Interviewer: What surface of the target does the binder cover?

Designer: The target is an NlpC/P60 domain-containing protein from a marine sediment metagenome. The binder lays two helices across several strands, a neighbouring helix and a loop, where hydrophobic and charged side chains mix. Every structure and outcome here is computed, not measured.

Interviewer: The target sequence is MISLRSIALHLWEKELGTPYRWGGDDPIGGFDCSGLVIEHLKSVGVLPAQGDWTADGLAKRFQGREVTKLKPGCLLFWFRGSKIGHVEIVWHVVGERVLTIGAAGGGSRTQTEADAERQNAYIKVRPARPEWVKAVDPFISS

The 66-residue starting binder is MSEMEKAFIELLLLVEEGLEALDKNSDKFSEEEKDKIFKILAEIAEEITDNNAHYLKRVRLWQKRQ

That is our initial template, meaning the best design so far. One variant has leucine in place of the binder's Ile9, a first-helix residue with no steady target contact. Is binding lost?

Designer: No, a gain is predicted, and this becomes the template. Leu9 makes no steady contact either. Elsewhere, binder Arg60 gains contacts, including a salt bridge to target Glu113, while binder Glu16 and Trp62 lose some. Any benefit is presumably indirect.

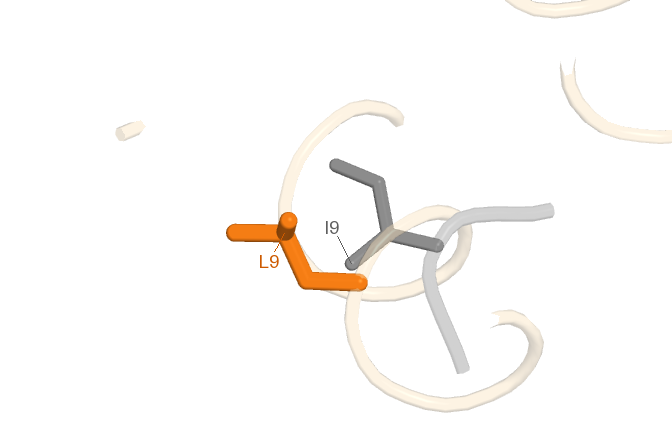
Leucine (orange) in place of Ile9 (gray), with no target residue, otherwise shown in blue, close enough to draw. The close-ups each come from a single predicted structure, whose polar contacts are dashed; the text follows the consensus of the predictions, so the two can differ.

Interviewer: Rate lysine in place of Glu16, valine in place of Lys34 and lysine in place of Asn52. Glu16 touches target Trp91 and His92 near Glu13, Lys34 lies near target Arg97, and Asn52 hydrogen-bonds to target Leu16's backbone.

Designer: Beneficial, most likely, so all three carry forward. Lys16 forms a salt bridge with Glu13, Val34 rests against Arg97, and Lys52 hydrogen-bonds to the backbone of target Lys14 and Leu16. Relieving like-charge repulsion plausibly helps, though no replacement can be credited individually.

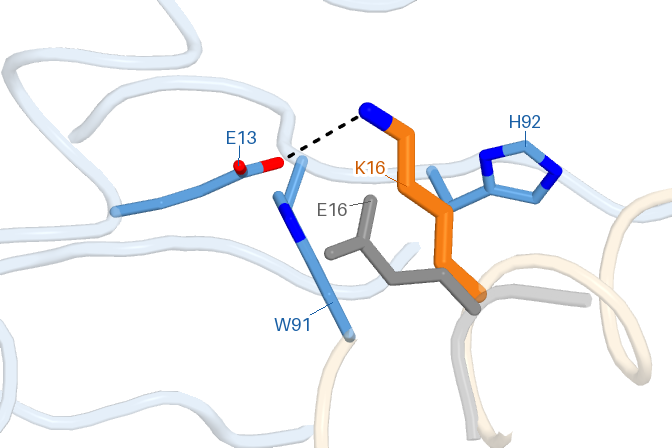
Lysine in place of Glu16, with target Glu13, Trp91 and His92.

Interviewer: In this template, Leu9 touches target Glu13 and Lys14, and Val34 touches Arg97. Do aspartate in place of Leu9 and tyrosine in place of Val34 improve predicted binding?

Designer: No, predicted binding is far worse. Asp9 pairs with Lys14, and Tyr34 reaches target Val94 and the Gly95 backbone, but binder Lys52 loses its bond to Lys14. The new contacts may not repay burying a charge or accommodating a bulky ring.

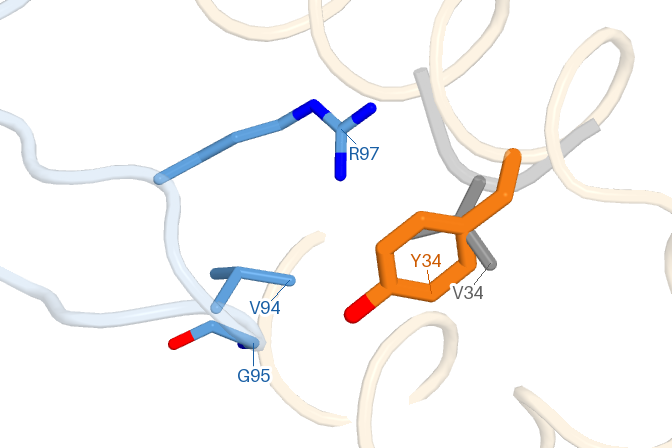
Tyrosine in place of Val34, with target Val94, Gly95 and Arg97.

Interviewer: On the second helix, Phe38 sits against target Val94, Arg97 and Leu99, and Lys57 against Glu117. Which way does predicted affinity shift with tryptophan in place of Phe38 and asparagine in place of Lys57?

Designer: Neither way; it is likely unchanged, and the template stays. Trp38 keeps those neighbours and adds target Pro127, while Asn57 hydrogen-bonds to Glu117. The patch apparently has room for a larger ring.

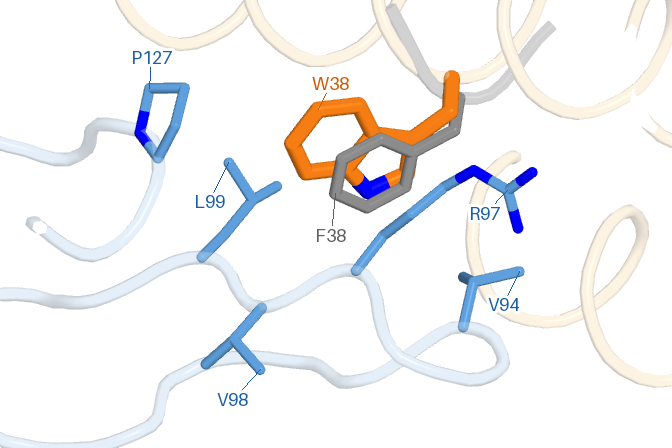
Tryptophan in place of Phe38, with target Val94, Arg97, Leu99 and Pro127.

Interviewer: The binder's Gly18 has no steady target contact. With alanine in place of Gly18, is predicted binding weaker or stronger?

Designer: Probably neither, so it isn't kept. Ala18 also stays clear of the target. Alanine generally suits helices better than glycine, but no advantage shows here.

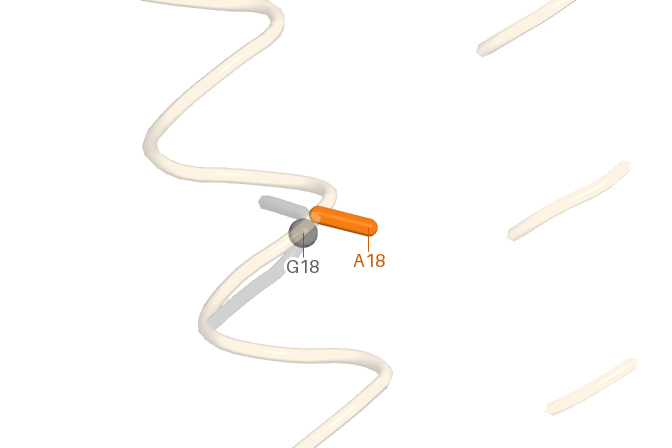
Alanine in place of Gly18, with no target residue near enough to draw.

Interviewer: Take leucine in place of Lys16, serine in place of Glu46 and glutamate in place of Lys52. Lys16 pairs with target Glu13, Glu46 leans on Arg126, and Lys52 bonds to the Lys14 and Leu16 backbone. Is binding lost?

Designer: Yes, predicted binding declines sharply, and the binder finds no reliable placement. The replacements remove charges that complement the target and put an acid where lysine met backbone oxygens. Any of these could contribute.

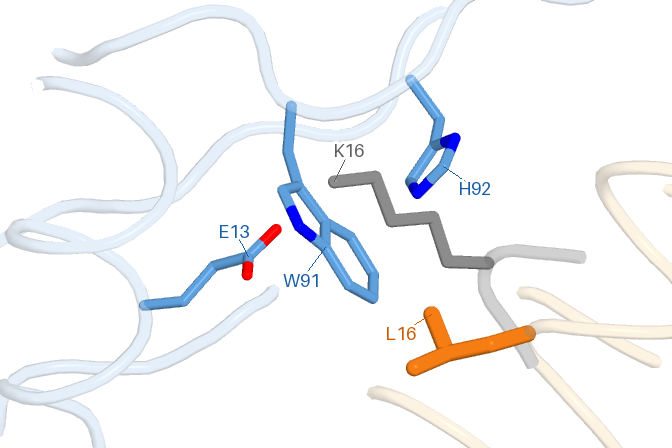
Leucine in place of Lys16, with target Glu13, Trp91 and His92.

Interviewer: Rate phenylalanine in place of Ala45, which touches target Trp91, with arginine in place of Glu46, which touches Arg126.

Designer: Very harmful, most likely. Phe45 reaches target Leu16, Trp91 and Val125, while Arg46 has no steady contact. The ring may crowd the interface, or Arg126 may repel the new positive charge.

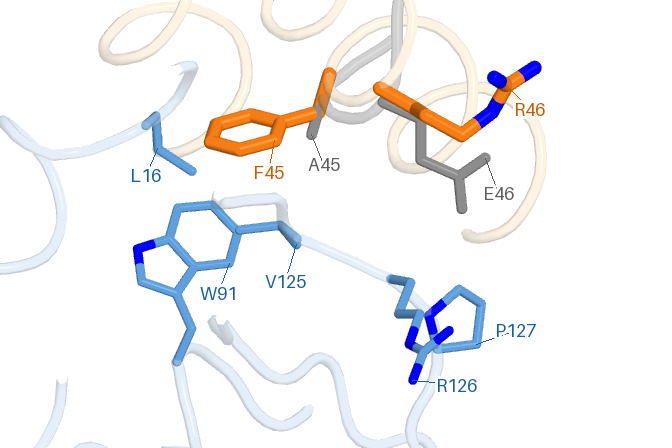
Phenylalanine in place of Ala45 and arginine in place of Glu46, with target Leu16, Trp91, Val125 and Arg126.

Interviewer: The binder's Glu20 lies against target His92. Is aspartate in place of Glu20 expected to make it bind better?

Designer: No, predicted binding stays about the same, and so does the template. The shorter acid hydrogen-bonds to His92, perhaps just trading one modest interaction for another.

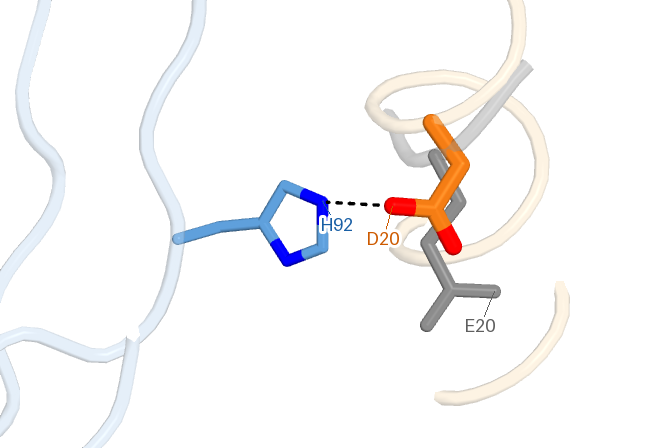
Aspartate in place of Glu20, with target His92.

Interviewer: Predict the shift with leucine in place of Asp23, arginine in place of Phe38 and alanine in place of Glu46. Asp23 touches target Val94, Phe38 covers Val94, Arg97 and Leu99, and Glu46 meets Arg126.

Designer: Downward; predicted affinity drops steeply, and no dependable binding arrangement emerges. Arginine seems ill suited to a hydrophobic patch beside Arg97, and alanine removes the acid near Arg126, but their effects can't be separated from Leu23's.

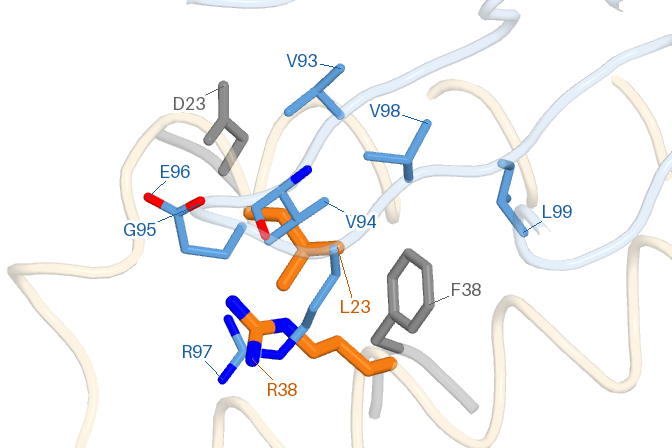
Arginine in place of Phe38 and leucine in place of Asp23, overlaid on the template's pose, with target Val94, Arg97 and Leu99.

Interviewer: The binder's Ala53 nestles against target Gly17 and Tyr122. Is serine in place of Ala53 weaker or stronger?

Designer: Roughly equal in the prediction, so alanine stays. Ser53 has the same neighbours, suggesting that either small side chain fits.

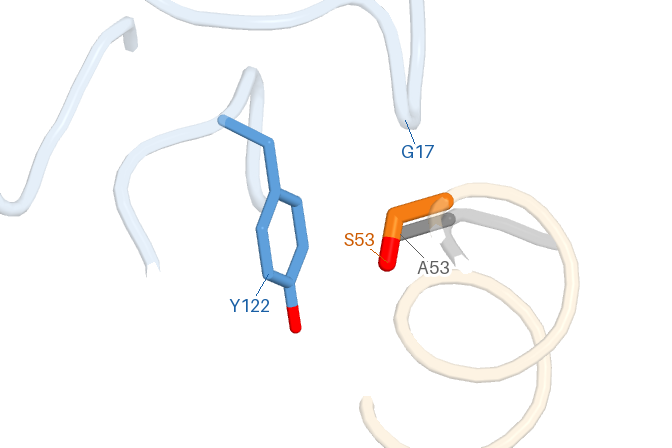
Serine in place of Ala53, with target Gly17 and Tyr122.

Interviewer: Is binding lost with methionine in place of Lys57, which touches target Glu117?

Designer: No, it's predicted to be preserved, without displacing the template. Met57 spreads over target Pro19, Ala116, Glu117 and Tyr122. Since asparagine is also tolerated, this position seems undemanding.

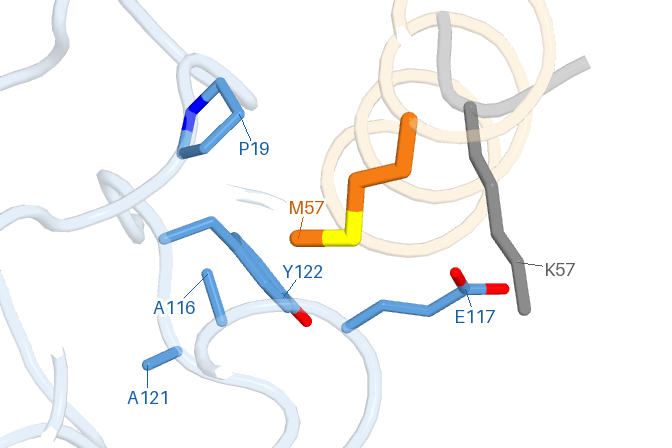
Methionine in place of Lys57, with target Pro19, Ala116, Glu117 and Tyr122.

Interviewer: Rate methionine in place of Asp23 with threonine in place of Phe38. Both original residues touch target Val94, and Phe38 also covers Arg97 and Leu99.

Designer: Most likely very harmful. Met23 only grazes target Val93 and Val94, Thr38 retains just Arg97, and binder Glu31 and Val34 lose their salt bridge and packing with that arginine. Threonine is probably too small to cover the patch, though methionine may share the blame.

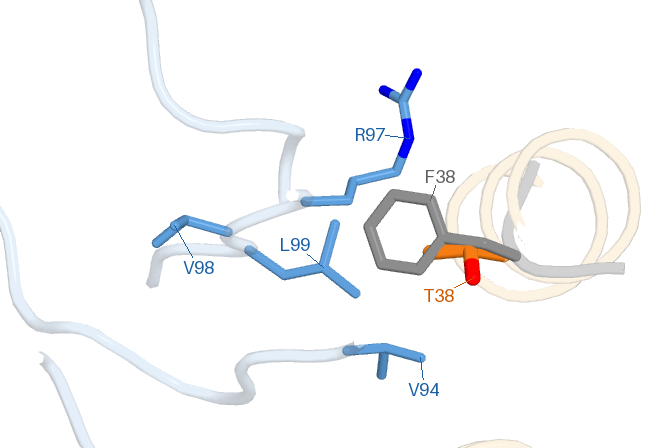
Threonine in place of Phe38, with target Val94, Arg97 and Leu99.

Interviewer: Glu31 forms a salt bridge with target Arg97, and Val34 rests on it. Do aspartate in place of Glu31 and aspartate in place of Val34 improve modelled binding?

Designer: No, the variant is expected to bind worse. Asp31 loses steady contact and Asp34 takes over the salt bridge. Moving that pairing while giving up valine's packing appears a poor exchange.

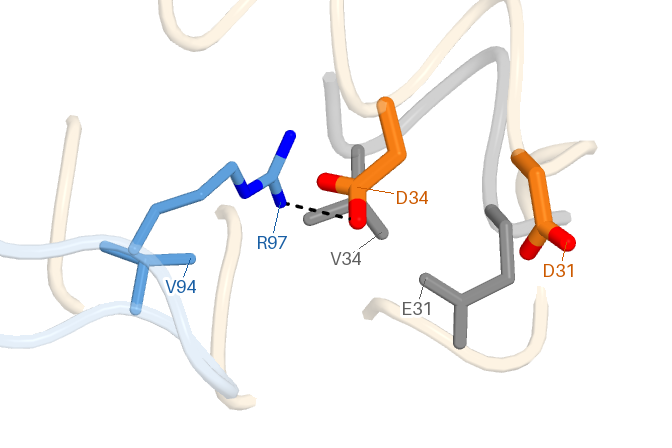
Aspartate in place of both Val34 and Glu31, with target Val94 and Arg97.

Interviewer: Consider glutamate in place of Asp35, proline in place of Thr49 and glutamate in place of Asp50. Asp35 pairs with target Arg97, Thr49 touches Leu16 and Tyr122, and Asp50 hydrogen-bonds to Tyr122. Which way does computed affinity move?

Designer: It likely holds level, and none is kept. Glu35 preserves the salt bridge, Pro49 still touches Leu16, and Glu50 lies against Tyr122. Proline usually strains a helix, and the contacts don't explain why it is tolerated.

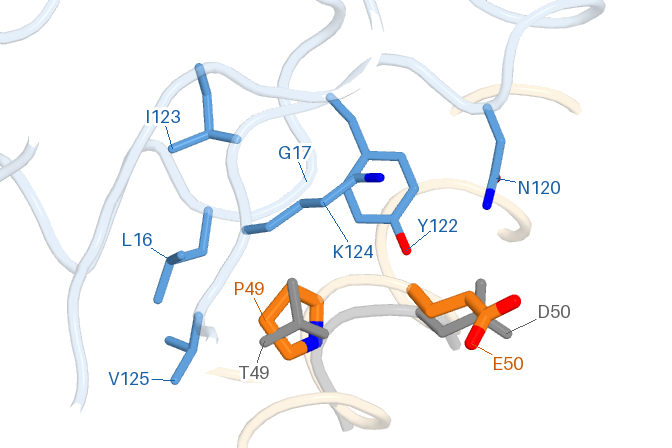
Proline in place of Thr49 and glutamate in place of Asp50, with target Leu16, Tyr122 and Lys124.

Interviewer: Binder Leu12 brushes target Leu16 and Trp91, and Ala45 touches Trp91. With glutamate in place of Leu12 and tyrosine in place of Ala45, is expected binding weaker or stronger?

Designer: Much weaker, most likely. Glu12 only skims Leu16. Tyr45 reaches Leu16, Trp91 and Val125, but binder Leu9, Ala42 and Lys52 lose contacts. As with phenylalanine, a ring here may wedge the surfaces apart, although a charge beside hydrophobic residues could also hurt.

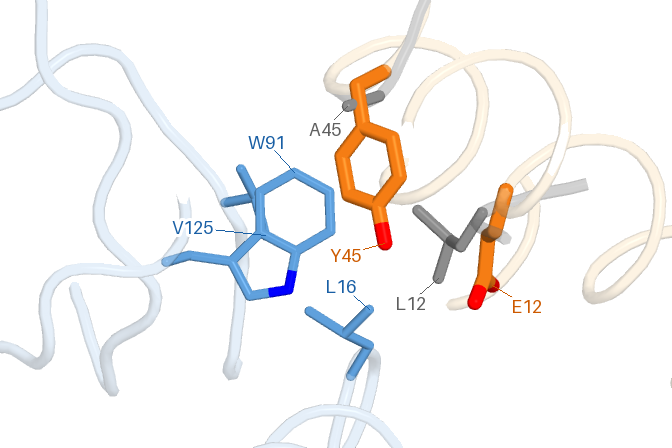
Tyrosine in place of Ala45 and glutamate in place of Leu12, with target Leu16, Trp91 and Val125.

Interviewer: Now combine aspartate in place of Glu20, beside target His92, with tryptophan in place of Phe38, over Val94, Arg97 and Leu99. Is binding lost?

Designer: No, it's predicted to improve, making this the template. Asp20 hydrogen-bonds to His92 and Trp38 extends to Pro127, although binder Leu9 leaves target Lys14. Neither helped in its earlier variant. Small benefits may add up, or Asn57 may have masked tryptophan's contribution.

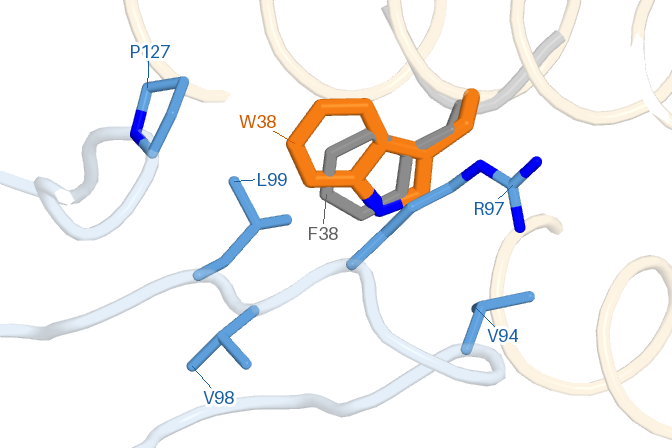
Tryptophan in place of Phe38, with target Val94, Arg97, Leu99 and Pro127.

Interviewer: Rate glycine in place of Asp20, which bonds to target His92, with histidine in place of Asp23, which touches Val94.

Designer: Neutral, most likely, so the template stands. Gly20 hardly reaches His92, while His23 keeps the Val94 contact. The hydrogen bond seems dispensable, unless histidine compensates.

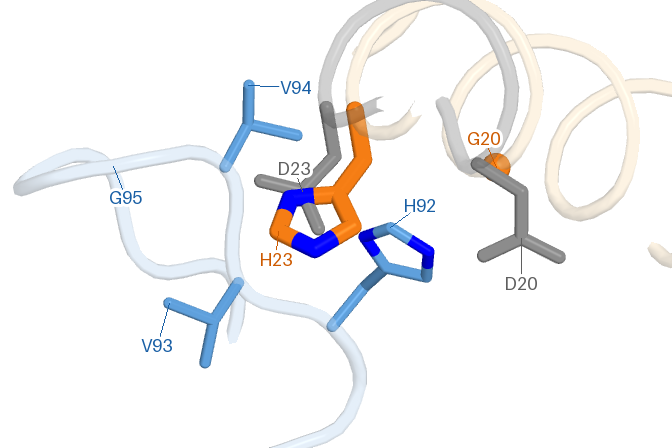
Histidine in place of Asp23 and glycine in place of Asp20, with target His92 and Val94.

Interviewer: Which design is best overall?

Designer: The one carrying Leu9, Lys16, Asp20, Val34, Trp38 and Lys52. It is predicted to bind far better than the starting binder, with a confidently modelled interface.

Its sequence is MSEMEKAFLELLLLVKEGLDALDKNSDKFSEEEVDKIWKILAEIAEEITDNKAHYLKRVRLWQKRQ

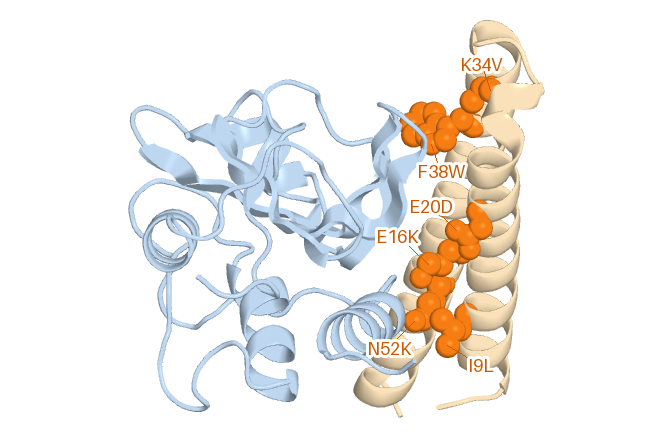
The final complex, with the target pale blue, the binder pale orange and the replaced side chains as orange spheres.

Interviewer: What does this target want from a binder?

Designer: The predictions favor an aromatic side chain at binder position 38, covering target Val94, Arg97 and Leu99, with binder Leu19 and Ala42 also meeting Leu99. They favor complementary charges around that patch: Lys16 facing target Glu13, Glu31 and an acid at 35 facing Arg97, and Glu46 beside Arg126. Compact Val34 suits the flank of Arg97, and Lys52 suits the backbone of target Lys14 and Leu16. Binder positions 20, 53 and 57 tolerate the alternatives tried.

They disfavor rings at binder positions 34 and 45, a small or positive side chain at 38, acids at 9, 12, 34 and 52, and giving up Glu46. Each warning comes from combined replacements, so individual blame remains uncertain. Extra contacts alone are a poor guide to predicted binding.